# Side-chain requirements of a nanobody against the ribonuclease VapC

A protein surface that sets aromatic and aliphatic side chains beside glutamates and lysines poses a double problem. A binder has to cover the nonpolar groups closely, while leaving each nearby charge with either water or a polar partner. The largely helical site considered here, on the bacterial ribonuclease VapC, is such a surface, and the binder is a nanobody (VHH) of 122 residues.

Target sequence: MILVDTSVLIDFFKGNTNEKVEKFEWILKNKIPFGITHLIYQEILQGAKDEKEFELLKEYLSIQPFYELTKGKESYEEAALLYFKCKKRGINLRSTVDVIIAQIAIENNLYLLHNDRDYSKIAEVENRLKEY

Starting binder sequence: AVQLQASGGGFVQPGGSLRLSCAASGFTTFEIVTNWFRQAPGKEREFVSEILRVSGKTYYADSVKGRFTISRDNSKNTVYLQMNSLRAEDTATYYCAKEDPGSPGGGNPTYWGQGTQVTVSS

All structures are models, and all effects on binding are predicted from them rather than measured. Numbering is sequential along each chain and follows no antibody scheme. Each mutant is made from and compared with the parent sequence, meaning the best design up to that point.

## The CDR3 margin and the CDR1 aromatic contact

The first mutant changes Gly105 to Lys in CDR3, where the glycine has no steady contact with the target. With this edit applied, binding is predicted to be roughly maintained. The lysine also finds no lasting partner, which probably explains the tolerance. Elsewhere, binder Leu52 gains a contact with target Lys29, while binder Glu99 loses its salt bridge to that lysine. The edit is not carried forward.

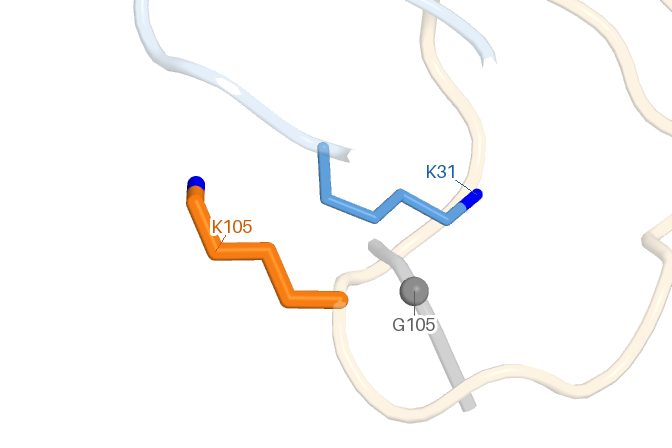
Gly105 to Lys near target Lys31, with the old side chain in gray, the new one in orange and target residues in blue. Each close-up shows one of several predicted models, with close polar atoms joined by dashes; the discussion ignores those that don't recur across predictions.

The next mutant combines Thr28 to Gln, Phe30 to Arg and Arg53 to Lys. In CDR1, Thr28 rests on target Leu56, and Phe30 lies against target Phe13, Leu56, Leu57 and Tyr60. In CDR2, Arg53 hydrogen-bonds to the backbone of target Phe12 and, through its own backbone, to target Glu25. What follows for predicted binding is severe impairment, and no reliable pose emerges. Placing a charge in the nonpolar surroundings of Phe30 is a plausible cause, but this mutant cannot separate the edits, and none is kept.

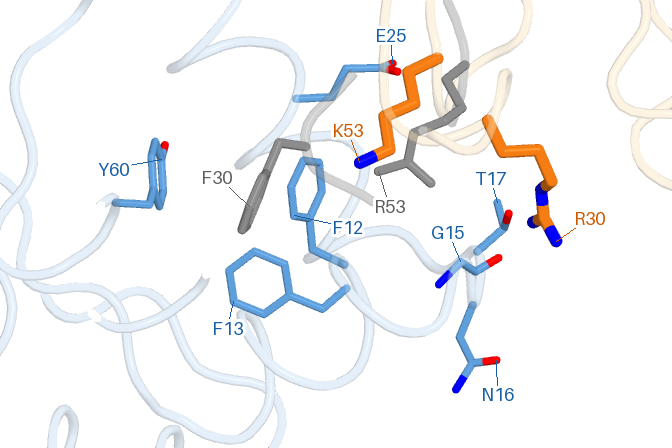
Phe30 to Arg and Arg53 to Lys, overlaid on the parent pose, with target Phe12, Phe13, Glu25 and Tyr60.

Phe30 to Tyr adds only a hydroxyl to the ring that lies among target Phe13, Leu56, Leu57 and Tyr60. The model estimates that this edit greatly diminishes binding. The binder can no longer be placed with confidence. Burying a hydroxyl takes space and costs hydration, so an intolerance of polar groups here would fit both the tyrosine and the arginine results. Phe30 stays.

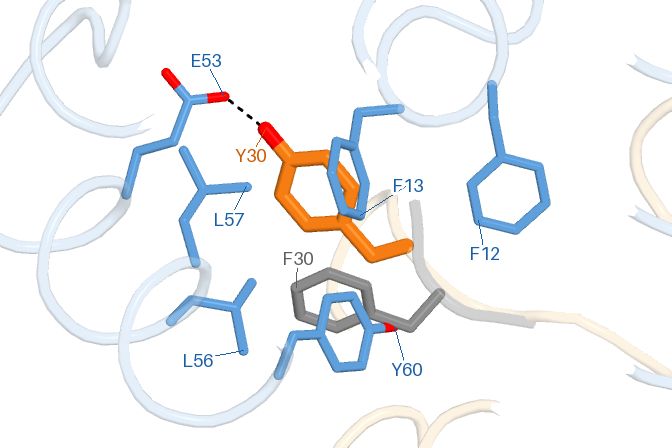
Phe30 to Tyr, with target Phe13, Leu56, Leu57 and Tyr60.

## Around target Glu25 and Lys29

Leu52 to Ile rearranges a CDR2 side chain that lies against target Glu25. It yields a binder that is expected to grip the target far less firmly than the parent sequence. No dependable set of contacts is available to explain the loss. Because the two residues are isomers, shape is the likely issue: isoleucine branches next to the backbone and may crowd its neighbours. The leucine is retained.

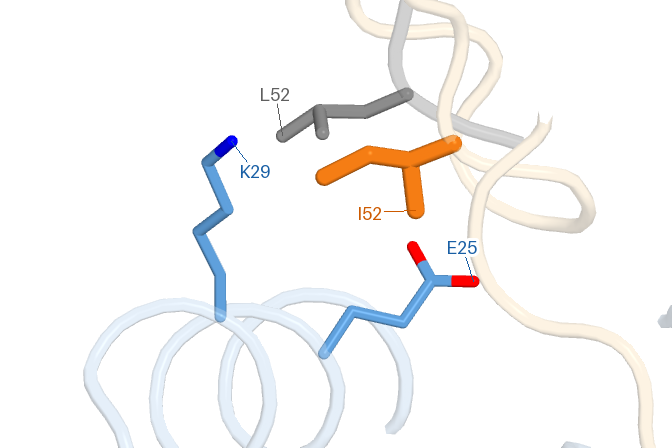
Leu52 to Ile, with target Glu25 and Lys29.

Leu52 to Glu replaces the same contact on target Glu25 with an acidic side chain, in the vicinity of target Lys29. The modelled interface after this edit is much less stable, and its geometry is uncertain. Repulsion from Glu25 may outweigh any attraction to the lysine, although the isoleucine result suggests that losing the shape of leucine could be enough. The parent sequence is unchanged.

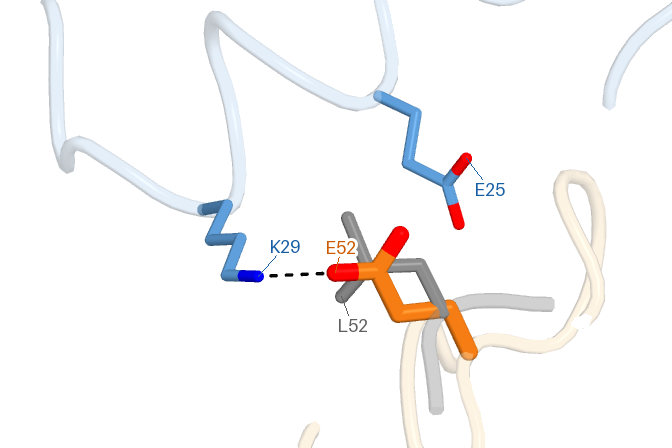
Leu52 to Glu, with target Glu25 and Lys29.

Ile32 to Gln puts an amide at a CDR1 position that contacts target Leu28 and Lys29. With this edit applied, predicted binding is sharply reduced, and no convincing complex forms in the model. A branched hydrocarbon presumably suits the target leucine and the aliphatic stem of the lysine better than a flexible polar group does. The edit is dropped.

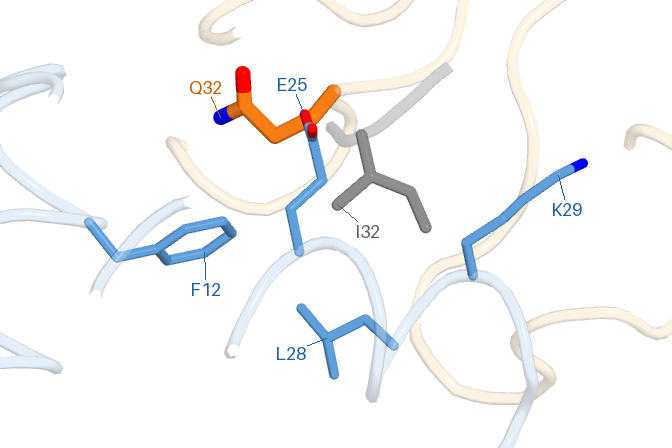
Ile32 to Gln, overlaid on the parent pose, with target Phe12, Glu25, Leu28 and Lys29.

The binder is next changed by Ser55 to Arg. This CDR2 serine sits against target Glu22 and hydrogen-bonds to target Glu25 through both its backbone and its hydroxyl. The computed consequence is a large impairment of binding, with no well-defined pose. Arginine complements the glutamates in charge, but it probably cannot reproduce the short-range geometry of the serine. Ser55 remains.

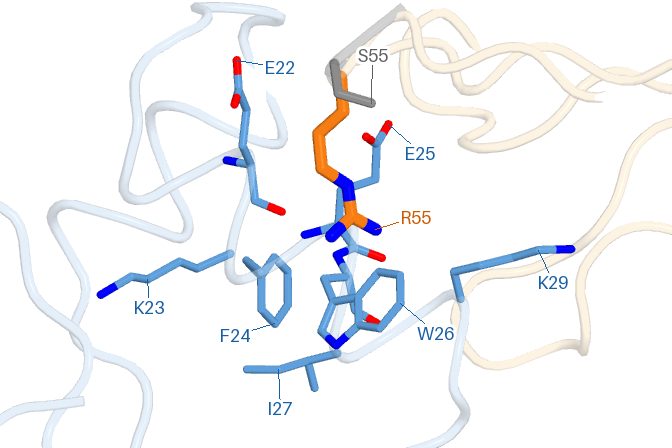
Ser55 to Arg, overlaid on the parent pose, with target Glu22, Glu25, Trp26 and Lys29.

## CDR3 at the aromatic patch, and the neighbouring loops

Gly102 to Phe adds a ring at a CDR3 position that only grazes target Tyr60 and Ile63. The model estimates that the edit boosts binding. The phenylalanine settles against target Phe12, Phe13, Leu28 and Tyr60, and likely covers nonpolar surface that glycine leaves open. Binder Leu52 also gains contact with target Lys29, whereas binder Arg53 and Val54 lose their interactions with target Phe12, and binder Pro101 leaves target Tyr60. This mutant becomes the parent sequence.

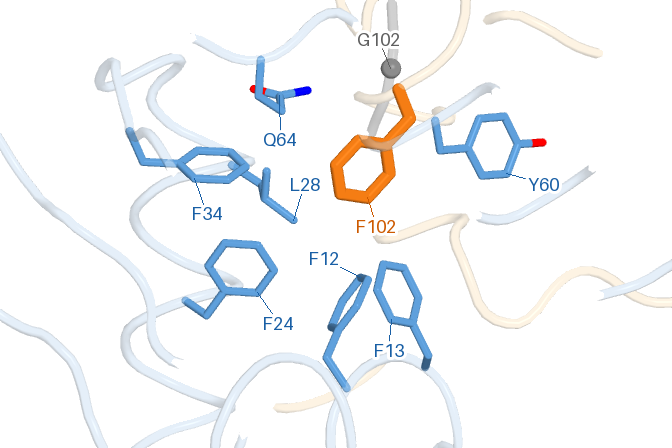
Gly102 to Phe, with target Phe12, Phe13, Phe24, Leu28, Phe34 and Tyr60.

Ser55 to Leu places a nonpolar side chain where serine touches target Glu22 and hydrogen-bonds to target Glu25. The resulting binder is predicted to hold the target much less firmly than the new parent sequence, and its placement is unresolved. Leucine is bulkier and has no hydroxyl to offer Glu25, and either difference could account for the loss. The edit is not kept.

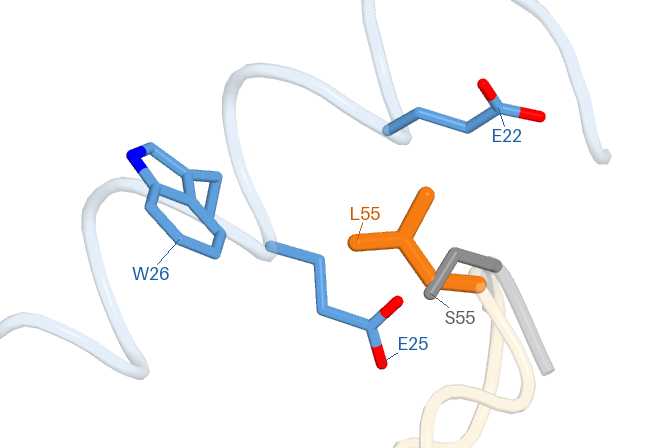
Ser55 to Leu, with target Glu22, Glu25 and Trp26.

Another mutant joins Ile32 to Ala, Glu50 to Gly and Ser55 to Leu. In the parent sequence, Ile32 now contacts target Phe12, Glu25, Leu28 and Lys29, Glu50 of CDR2 forms a salt bridge with target Lys29, and Ser55 engages target Glu22 and Glu25. After these edits, the interface is computed to be far less stable, with no trustworthy pose. Ser55 to Leu causes a large predicted loss alone, so the cost of trimming Ile32 or removing the salt bridge cannot be read here. All three edits are discarded.

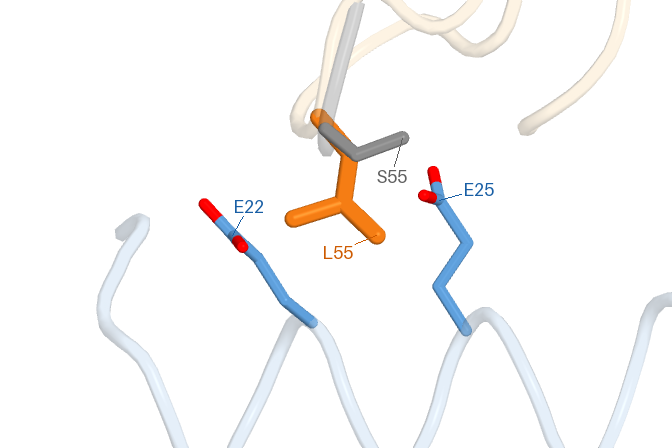
Ser55 to Leu in the combined mutant, overlaid on the parent pose, with target Glu22 and Glu25.

Pro101 to Leu alters the CDR3 residue next to binder Phe102, where proline touches target Leu28. With this edit applied, binding is predicted to be enhanced. The leucine keeps that contact and extends to target Phe12, Phe13 and Tyr60, and the pose shifts. Binder Arg53 and Val54 recover their interactions with target Phe12, and binder Thr29 exchanges a hydrogen bond to the backbone of target Phe13 for packing against that residue. Binder Phe30 and Ile32 lose contact with target Tyr60 and Phe12, respectively. Fuller coverage of the aromatic patch is a likely source of the gain, although the rearrangement may contribute. Leu101 joins Phe102 in the parent sequence.

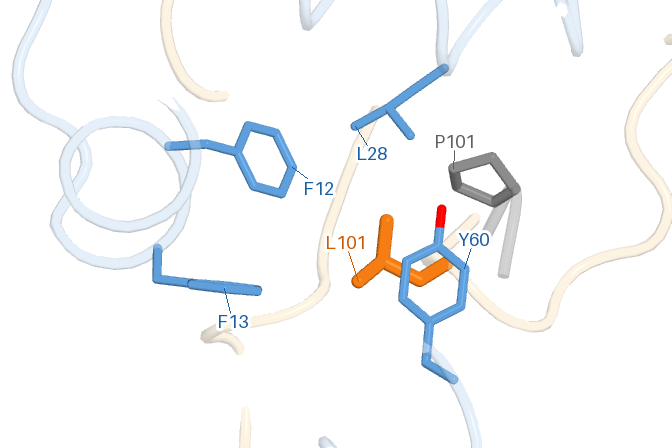
Pro101 to Leu, with target Phe12, Phe13, Leu28 and Tyr60.

## Along CDR2

Val54 to Ala shortens a side chain nestled among target Phe12, Gly15, Thr17, Val21 and Glu25, at a position whose backbone hydrogen-bonds to Thr17 and Glu25. What follows in the prediction is weaker binding. Alanine preserves the backbone bonds and still touches Phe12 and Glu25, but the packing against Gly15, Thr17 and Val21 disappears. A new contact between binder Lys57 and target Glu22 apparently does not compensate for the vacated space. Valine is retained.

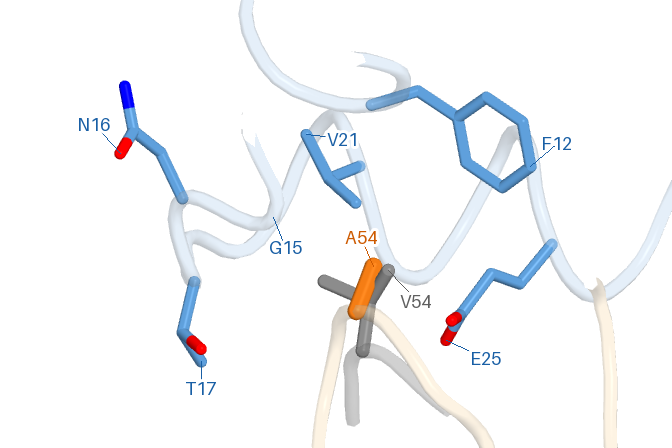
Val54 to Ala, with target Phe12, Gly15, Thr17, Val21 and Glu25.

Leu52 to Gln introduces a neutral polar group where leucine leans on target Glu25. The model estimates that binding is diminished. Glutamine only brushes target Glu25 and Lys29, although binder Lys57 reaches target Glu22 and the backbone of binder Pro104 hydrogen-bonds to target Lys31. Taken with the larger losses for isoleucine and glutamate in an earlier parent sequence, this suggests a preference for the particular nonpolar shape of leucine, which stays.

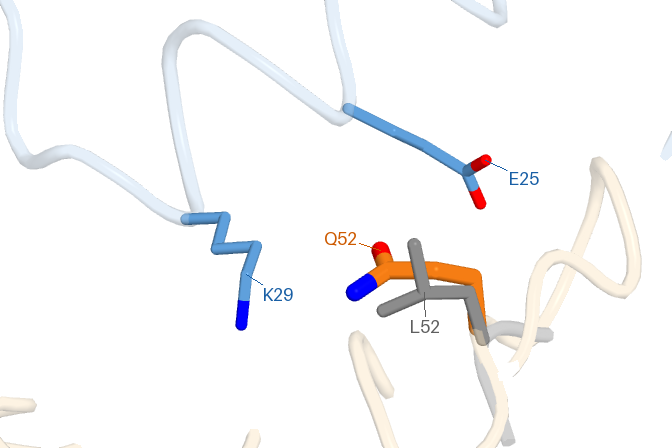
Leu52 to Gln, with target Glu25 and Lys29.

Arg53 to Lys, now made alone, conserves the charge of a side chain that hydrogen-bonds to the backbone of target Phe12. This binder is expected to grip the target about as firmly as the parent sequence. Lysine lacks that bond and makes only glancing contact with target Glu25. Binder Thr29 moves from target Phe13 to Leu56, binder Phe30 reaches target Glu53, and binder Val54 loses its backbone bond to target Thr17. The arginine bond thus seems dispensable, which points tentatively to the CDR1 edits in the earlier combination. The parent sequence keeps Arg53.

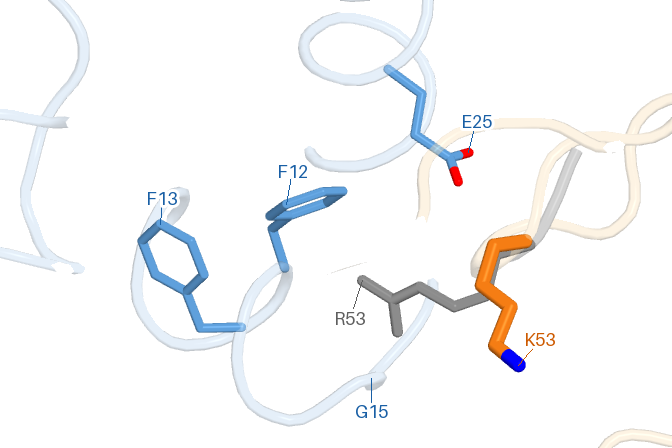
Arg53 to Lys, with target Phe12, Phe13, Gly15 and Glu25.

Ser55 to Asn substitutes a small amide for the hydroxyl that bonds to target Glu25, beside target Glu22. The interface after this edit is predicted to be far less stable, and the model settles on no clear arrangement. Since charged, nonpolar and neutral polar replacements all fare badly, the position probably needs both the small size of serine and the placement of its hydroxyl. The edit is set aside.

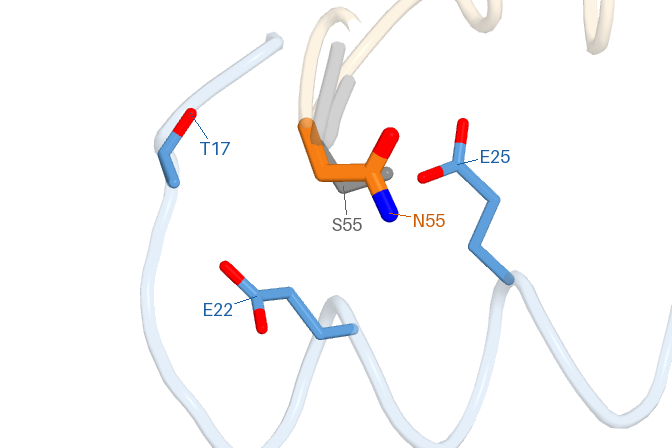
Ser55 to Asn, with target Thr17, Glu22 and Glu25.

## CDR1 and CDR3 around target Leu28

Glu31 to Leu, Ile32 to Val and Leu101 to Pro are made together. In the parent sequence, Glu31 skims target Phe12, Ile32 contacts target Leu28, and Leu101 covers target Phe12, Phe13, Leu28 and Tyr60. With these edits applied, computed binding is enhanced, and all three are carried forward.

Leu31 has no persistent target contact, Val32 meets target Phe12, Glu25 and Leu28, and the restored Pro101 touches only Leu28. Binder Phe30 leaves target Leu56 and Leu57 for Phe12 and Phe24, binder Phe27 gains target Tyr60, and binder Arg53 loses its bond to target Phe12. Leucine at position 101 is favored over proline as a single edit, so one possibility is that CDR1 now takes over its coverage of the aromatic patch. The other edits might also simply outweigh its removal, and none can be credited individually.

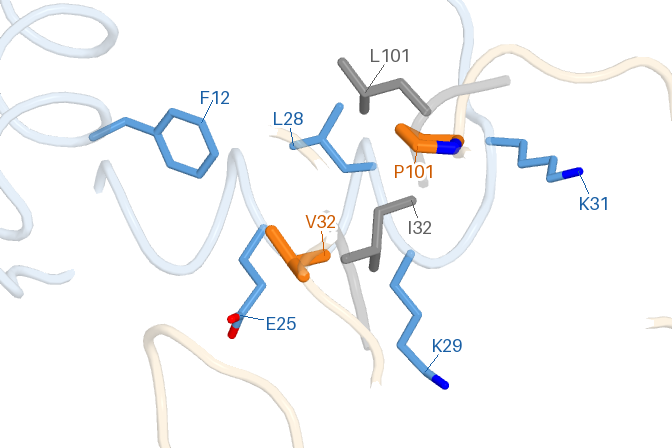
Leu101 to Pro and Ile32 to Val, with the previous binder overlaid on the mutant pose, beside target Phe12, Glu25, Leu28, Lys29 and Lys31.

## The interface as a whole

This last mutant is the best design overall. It has a confidently modelled interface and is predicted to bind far better than the start, from which it differs by Glu31 to Leu, Ile32 to Val and Gly102 to Phe.

Final binder sequence: AVQLQASGGGFVQPGGSLRLSCAASGFTTFLVVTNWFRQAPGKEREFVSEILRVSGKTYYADSVKGRFTISRDNSKNTVYLQMNSLRAEDTATYYCAKEDPFSPGGGNPTYWGQGTQVTVSS

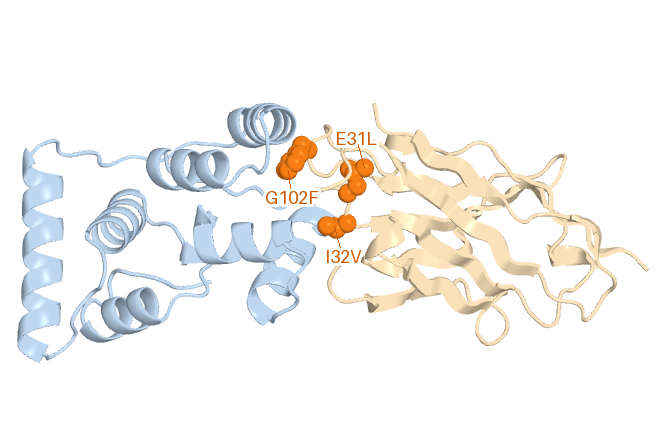
The final complex, with the target in pale blue, the binder in pale orange and the side chains that differ from the start as orange spheres.

The predictions favor nonpolar coverage of the patch around target Phe12, Phe13, Leu28 and Tyr60. Phenylalanines at binder positions 30 and 102 provide much of it, with Phe102 also reaching target Phe34, Ile63 and Gln64 in the final model. They are supported by a branched aliphatic residue at position 32 and by leucine or proline at position 101, depending on the neighbours.

Around target Glu25, the predictions favor a close fit from binder Leu52, Val54 and especially Ser55. Binder Glu50 and Glu99 pair with target Lys29 and Lys31, although neither is tested alone, and binder positions 53 and 105 tolerate lysine. The changes to avoid are polar groups at binder positions 30 and 32, departures from leucine at 52, a smaller side chain at 54 and a larger one at 55, even when its charge appears to complement the target.